Interviewer: The target is large ribosomal subunit protein uL16 from Chlamydia trachomatis serovar D.

Its sequence is: MLMPKRTKFRKQQKGQFAGLSKGATFVDFGEFGMQTLERGWITSRQIEACRVAINRYLKRKGKVWIRVFPDKSVTKKPAETRMGKGKGAPDHWVVVVRPGRILFEVANVSKEDAQDALRRAAAKLGIRTRFVKRVERV

The starting design, a 64-residue minibinder, is: GEEEEAEMDELMAQIAQAQAQLGGDSEQAQEGDAFYVQEEDEELDYNQFMIKFYKSYLQFLQSQ

Structure prediction before any mutation:
């Protein structure tokens, strides 16, 4: 009897495919980039910290692209004590990223400077990343 | 300030509406090849940066 692996046993394999980034997985605008290796949330404050770290290290002489936007609101406070109706004050904003997602790109700097700048930015994040280089496409 | 916070709230509401019109996961929308914000030479504080960031994302969504 042929068993259909896709219906029952593939639930475990399905998690691996659903966990990968579907786009923004290549350096498209700069020469070098920071690519996440893990699924996670990145807050708007973390994105800002990365931006500052890169610009400070490069002394603003390179070009920098940000490839993520914190479009998910997270609220901690119940609504029952607010003044005025309709106020749902978000506590902070996050972006959900999956493995393979490019977070930042840089250009007009040496490879060594880009590696160091992106390493300093990665220290602001709670997920593992790797340094990647743009691959020319045909 | 309060004016900047109000602008950010309005921009985020417009972003949510644009995301709903696309009918997809918001994660999916920005994972497209085209989204980016290029850092400018301007020194912006956090709120000023976030307003620019929100405007850039809204424009991106509306071009989809």
């Amino acid at each position: 009897m042929l068993m259909p692996k896709r219906t029952k046993f593939r639930k475990q394999q399905k998690g691996q495919f659903a966990g990968l980034s579907k786009g923004a997985t290549f350096v498209d605008f700069g020469e070098f980039g920071m690519q996440t290796l893990e699924r996670g949330w990145i807050t708007s404050r973390q994105i800002e910290a990365c931006r500052v770290a890169i610009n400070r290290y490069l002394k603003r002489k390179g070009k920098v692209w940000i490839r993520v936007f914190p479009d998910k609101s997270v609220t901690k406070k119940p609504a029952e004590t607010r003044m005025g109706k309709g106020k749902g004050a978000p506590d902070h904003w996050v972006v959900v990223v999956r493995p393979g997602r490019i977070l930042f790109e840089v250009a007009n700097v040496s490879k060594e400077d880009a590696q160091d700048a992106l390493r300093r930015a990665a220290a602001k994040l709670g997920i593992r990343t790797r340094f990647v280089k743009r691959v020319e496409r045909v | 300030g309060e004016e900047e916070e109000a602008e950010m709230d309005e921009l985020m509401a417009q972003i949510a509406q644009a995301q709903a019109q696309l009918g997809g996961d918001s994660e999916q929308a920005q994972e497209g090849d085209a989204f980016y914000v290029q850092e400018e030479d301007e020194e912006l504080d956090y709120n000023q940066f976030m307003i620019k960031f929100y405007k850039s994302y809204l424009q991106f969504l509306q071009s989809q």

Where does it sit on the target?

Designer: Along the target's strand from K63 to I66 and the following loop, which carries F69, P70 and D71. The site also takes in the target's helix around S44 to N55, its W93, and its arginines R60, R98 and R101. None of these binders was made or tested; all structures and binding effects are predictions.

Interviewer: Each round makes changes to the best binder so far, the template. What happens with E27→I + Y54→N?

Designer: E27 forms a salt bridge with target R98 and touches target V96, while Y54 rests on target F69. The variant is predicted to bind worse. It has no reliable placement, but losing both a charge pair and an aromatic contact is a plausible cause.

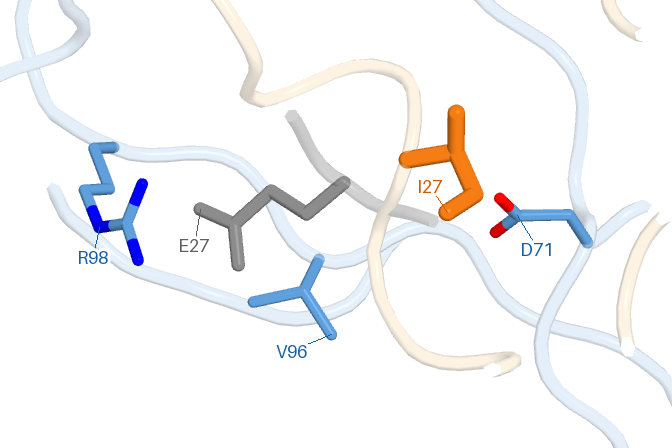
E27→I near target D71, V96 and R98, with the old side chain gray, the new one orange and target residues blue. Dashes in these pictures mark polar contacts in a single prediction; some don't hold up in repeat predictions, and the text doesn't count them.

Interviewer: What about Y36→V + Y46→Q?

Designer: Y36, in the binder's loop, lies against target F29 and W65. Y46, in helix 4, hydrogen-bonds to target S44 and leans on target R45 and E48. Predicted binding is about the same, so the template stays. V36 keeps both partners and adds target R67, whereas Q46 holds nothing steadily. A gain may offset a loss, or neither may matter much.

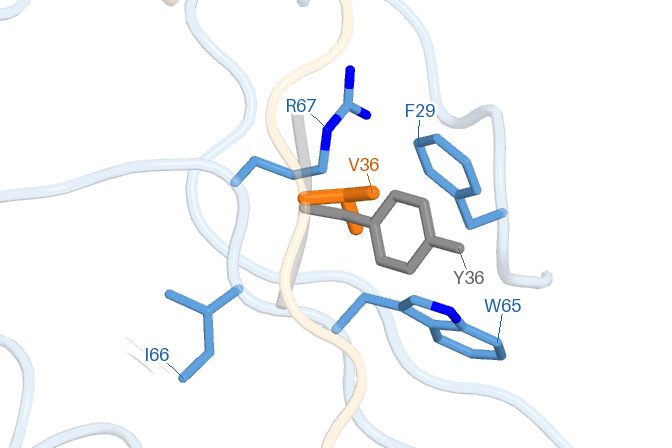
Y36→V beside target F29, W65, I66 and R67.

Interviewer: And E31→A?

Designer: This loop glutamate forms salt bridges with target R98 and R101, a hydrogen bond with target S21 and a backbone bond with target A24. The change is computed to be roughly neutral. Alanine cannot form salt bridges, but the variant's placement is uncertain, so contacts don't explain the tolerance.

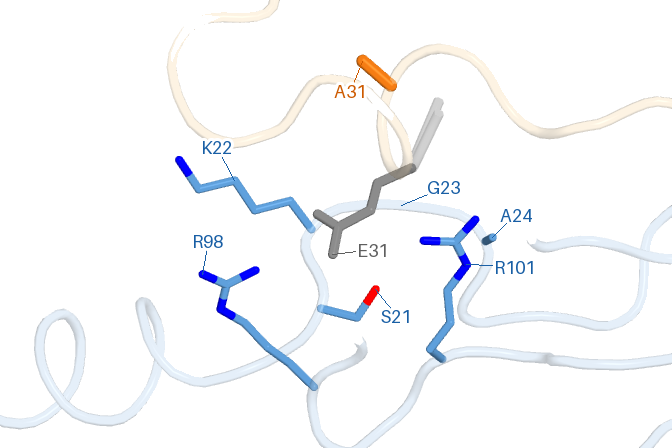
E31→A among target S21, A24, R98 and R101.

Interviewer: How does I15→Y + E43→D fare?

Designer: I15, in helix 1, presses on target F69, and E43, in helix 3, only grazes target R60. The pair is expected to hurt, though with some doubt. No dependable arrangement emerges; tyrosine may be too bulky there, but the two changes can't be separated.

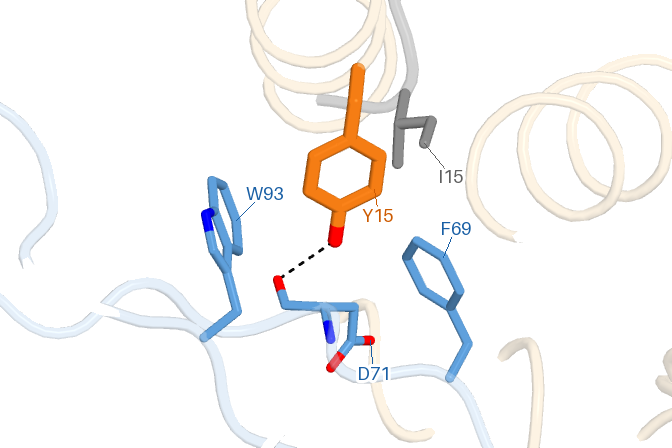
I15→Y near target F69, D71 and W93.

Interviewer: What does Q28→D do?

Designer: Q28, in helix 2, has no lasting contact with the target. The change is expected neither to help nor to hurt, and isn't kept. The aspartate gains a salt bridge with target R98, while contacts with target R101 and R60 lapse elsewhere. Surface charge pairs compete with water and often yield little.

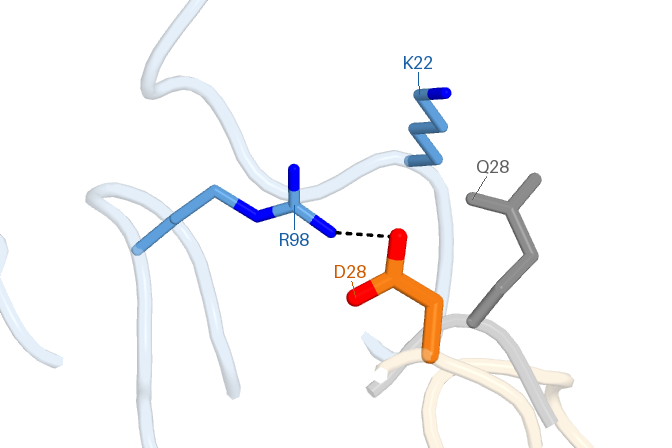
Q28→D with target K22 and R98.

Interviewer: And A34→R + E43→W?

Designer: A34, in the loop, brushes target F29, and E43 is at the fringe of target R60. Together the changes are computed to be unfavorable. With no trustworthy model of the complex, I can only suggest crowding, or repulsion between the new arginine and an already positive site.

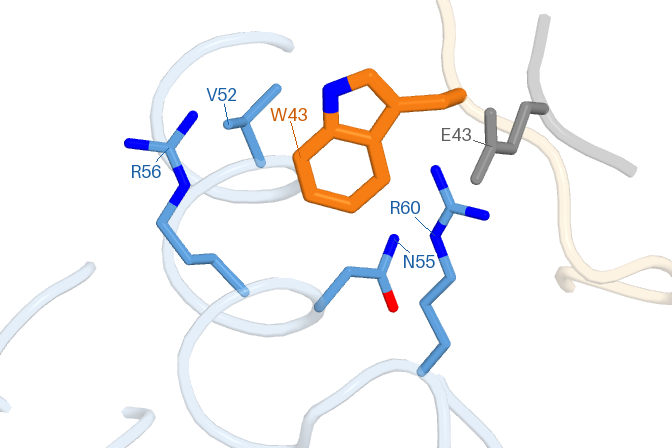
E43→W near target V52, N55, R56 and R60.

Interviewer: What comes of Y36→Q + Y57→F?

Designer: Y36 covers target F29 and W65. Y57, in helix 4, touches target F69 and D71 and hydrogen-bonds to the latter. This design is predicted to bind better and becomes the template. Q36 retains target W65, and F57 retains target F69. Perhaps the hydroxyl's bond barely repaid the cost of leaving water, but either change could be responsible.

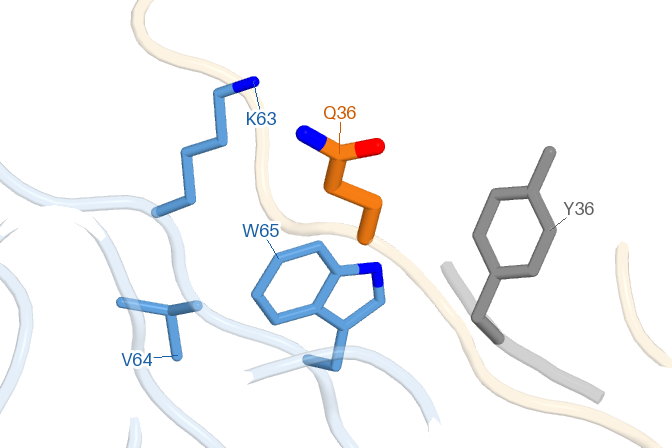
Y36→Q by target K63, V64 and W65, with the old binder laid onto the new pose.

Interviewer: What about F49→Q?

Designer: F49 reaches from helix 4 to target R51 and I66. Replacing it is expected to hurt badly. The binder no longer has a well-defined position, suggesting that the ring is a hydrophobic anchor for which a polar amide is a poor substitute.

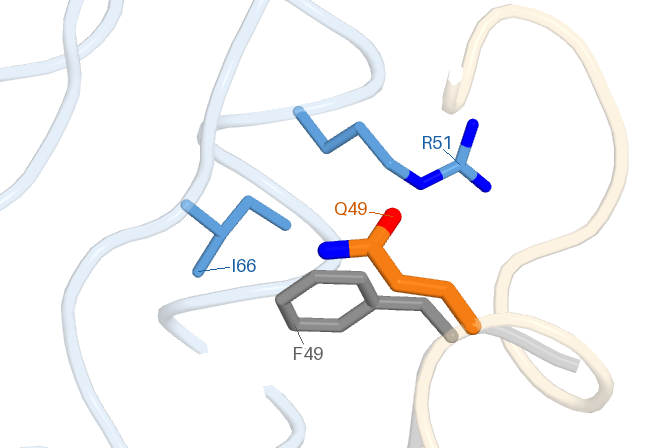
F49→Q with target R51 and I66, the old binder overlaid on the new pose.

Interviewer: And Y54→V?

Designer: In this template, Y54 sits against target P70 and hydrogen-bonds to its backbone. The valine variant is predicted to bind worse. V54 touches target F69 instead, and binder Q19 and D33 lose their bonds to target D71 and R67. Valine is probably too short to fill the space, and its branched shape suits helices poorly.

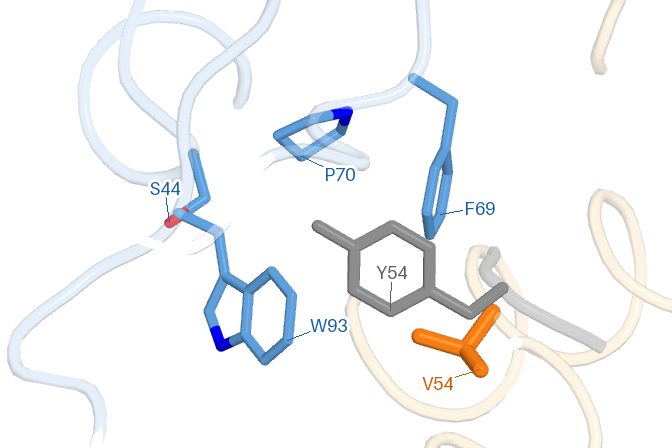
Y54→V among target S44, F69, P70 and W93.

Interviewer: How about Q19→R + E39→L?

Designer: Q19, in helix 1, hydrogen-bonds to target D71; E39, in helix 3, now has no stable partner. Computed binding hardly moves, and the template stands. R19 forms a salt bridge with target D71, and L39 nestles against target R51, V64 and I66. However, binder Q30 lets go of target F69 and D71, which may cancel the gains.

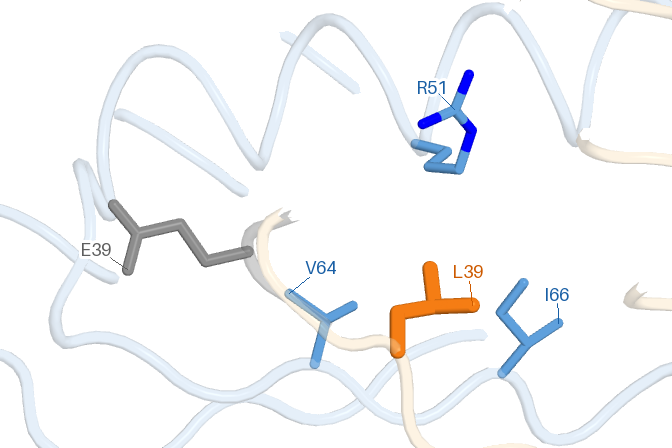
E39→L by target R51, V64 and I66, with the old binder superimposed on the new pose.

Interviewer: What happens with Q36→D + F49→D?

Designer: Q36 lies on target W65, and F49 on target R51 and I66. The combination is computed to be strongly unfavorable. No convincing bound position appears. Losing the ring at binder position 49 is the likely problem, even with an acid that might pair with target R51, although D36 could contribute.

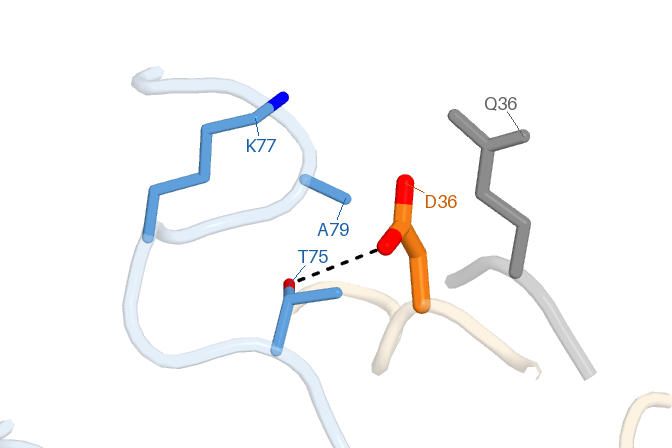
Q36→D with target T75, K77 and A79, the old binder laid onto the new pose.

Interviewer: And D33→I + F49→Y?

Designer: D33, in the loop, touches target F69 and has a backbone hydrogen bond with target R67. F49 still spans target R51 and I66. These changes are expected to hurt. I33 keeps only the backbone bond, and Y49 loses target I66. An added hydroxyl may fit that nonpolar spot poorly, though this round doesn't isolate it.

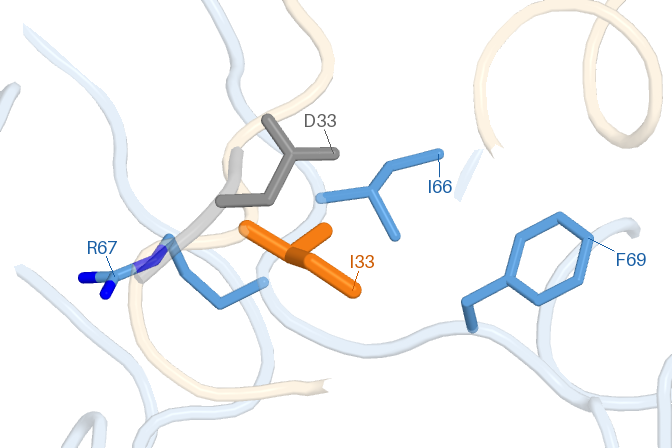
D33→I beside target I66, R67 and F69.

Interviewer: What does F35→Y + Y54→M do?

Designer: F35, in the loop, pairs its backbone with target I66 and contacts both that residue and target F69. Y54 rests on target P70. The result is predicted to bind far better and is the new template. Y35 stays with target I66, M54 settles against target F69 and W93, and binder M8 also reaches that tryptophan. Long, flexible methionine may fit this aromatic patch especially well, but the credit belongs to the pair.

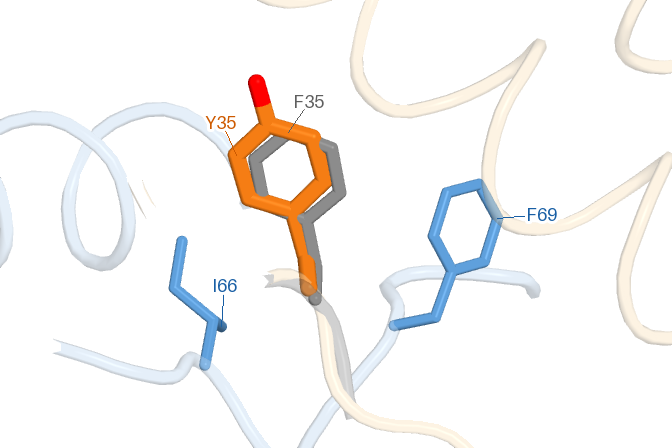
F35→Y next to target I66 and F69.

Interviewer: How does E5→D + E31→L fare?

Designer: E5, in helix 1, makes no persistent contact. E31 touches target G23 and has a backbone bond with target R67. Predicted binding is essentially unchanged, so neither is kept. D5 remains free, while L31 keeps both contacts and adds target K22. A backbone bond needs no particular side chain, which may explain the tolerance.

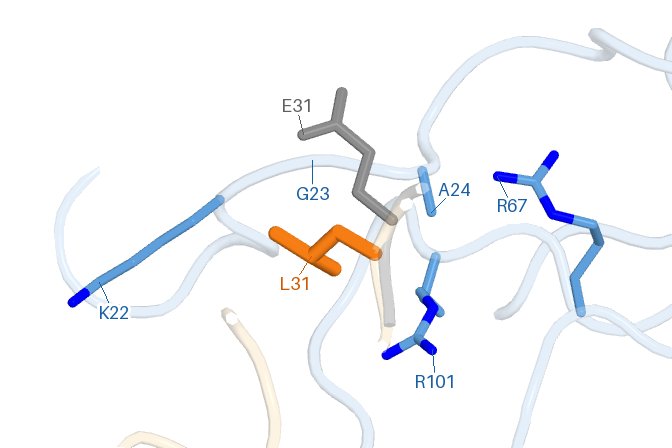
E31→L among target K22, G23, A24, R67 and R101.

Interviewer: And D33→F?

Designer: D33 now has just its backbone bond with target R67. Phenylalanine is expected to help slightly, and joins the template. It preserves that bond and lays its ring on target V68 and F69. Isoleucine made neither contact, so reach and shape probably matter as well as hydrophobicity.

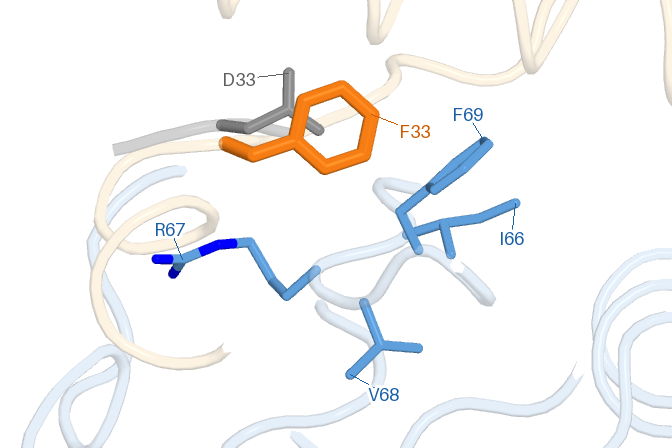
D33→F beside target I66, R67, V68 and F69.

Interviewer: What about Y46→F + F57→Y?

Designer: Y46 lies along target S44, R45 and E48, hydrogen-bonding to the serine, and F57 meets target F69. The swap is computed to be about neutral and isn't adopted. F46 loses the hydrogen bond but keeps its neighbors and adds target P90; Y57 stays on target F69. The hydroxyls seem to matter little, unless their effects cancel.

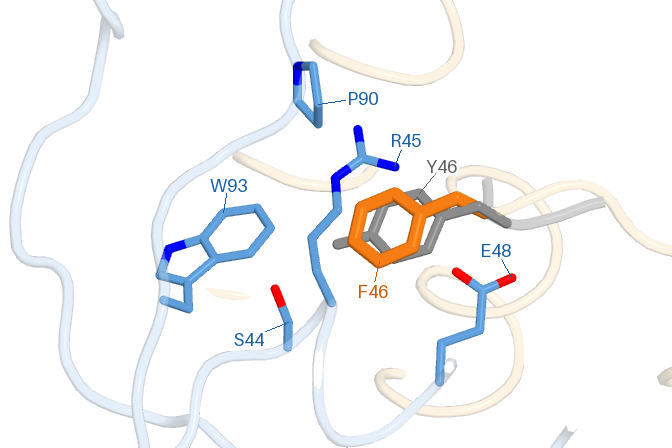
Y46→F near target S44, R45, E48 and P90.

Interviewer: And G32→N + D45→S?

Designer: Both are loop residues, G32 skimming target F29 and R67, and D45 target E48. The variant is predicted to bind about as well, leaving the template in place. The replacements remain just as peripheral, which is probably why.

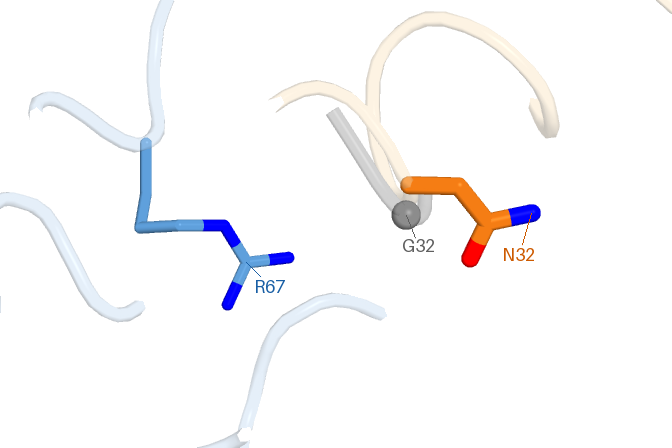
G32→N near target R67.

Interviewer: What comes of E42→Q?

Designer: E42, in helix 3, scarcely reaches target R51 and N55. No real effect on binding is expected, and the template stays. Q42 rests against target N55 and R60, contacts that apparently add little.

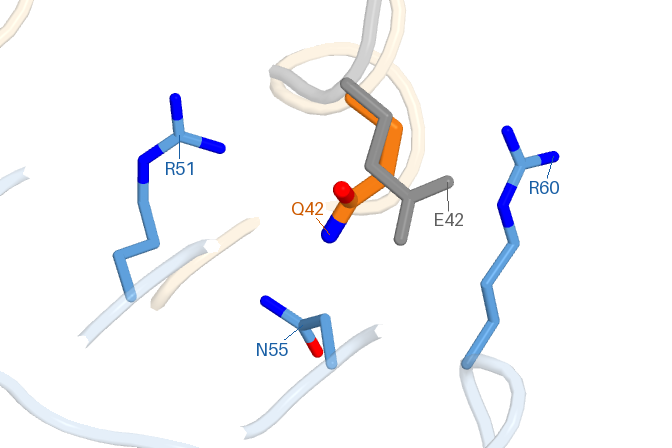
E42→Q with target R51, N55 and R60.

Interviewer: How about F53→Y?

Designer: F53, in helix 4, sits among target I47, I66, F69 and P70. The change is computed to be neither favorable nor unfavorable, and isn't carried forward. Y53 keeps those contacts and hydrogen-bonds to the backbone of target V68, perhaps just paying for burial of its hydroxyl.

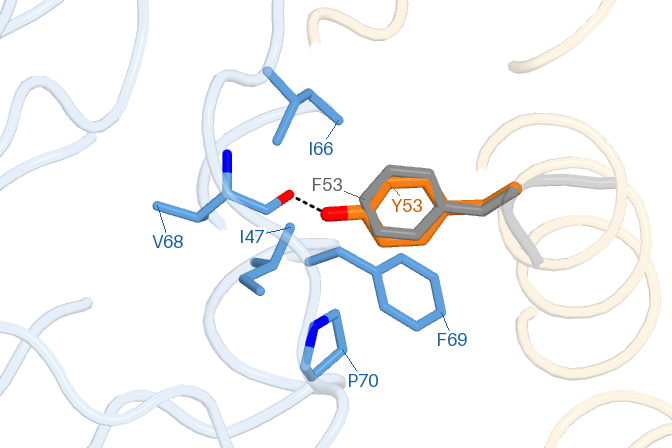
F53→Y among target I47, I66, V68, F69 and P70.

Interviewer: Which design is best overall?

Designer: The one carrying D33→F + F35→Y + Y36→Q + Y54→M + Y57→F. It is predicted to bind far better than the start, with a confidently modelled interface.

Its sequence is: GEEEEAEMDELMAQIAQAQAQLGGDSEQAQEGFAYQVQEEDEELDYNQFMIKFMKSFLQFLQSQ

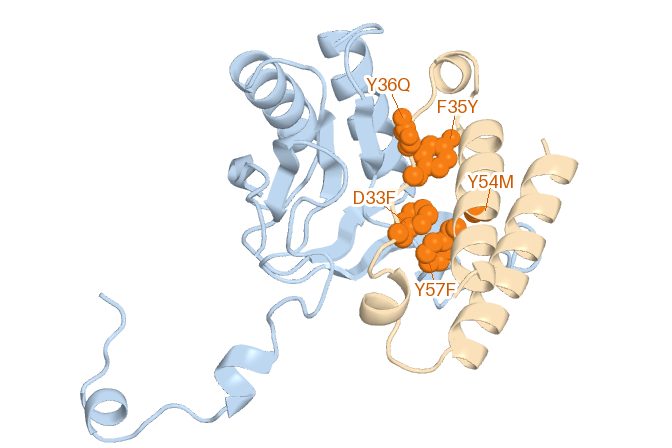
The final complex, with the target pale blue, the binder pale orange and side chains that differ from the start as orange spheres.

Interviewer: So what does this target want from a binder?

Designer: The predictions favor nonpolar cover over target I66, F69 and W93. The clearest preference is phenylalanine at binder position 49, since every variant that replaced it is predicted to bind worse. Binder positions 53 and 57 appear to accept phenylalanine or tyrosine, and phenylalanine at 33 adds a little. Methionine at 54 with tyrosine at 35 gives the largest predicted gain.

Around that core, binder M8, M12 and I15 complete the cover, Y35 and V37 pair their backbones with the target's strand, and Y46 lies on the target's helix. Binder Q19 and Q30 hydrogen-bond to target D71, and binder E27 pairs with target R98, though none of these contacts was examined in isolation.

The predictions argue against polar or charged residues at binder position 49, short side chains at 54 and, less certainly, extra bulk at 15 or at 34 and 43 together. Added salt bridges at the rim bring little, so they favor fitting the hydrophobic center first.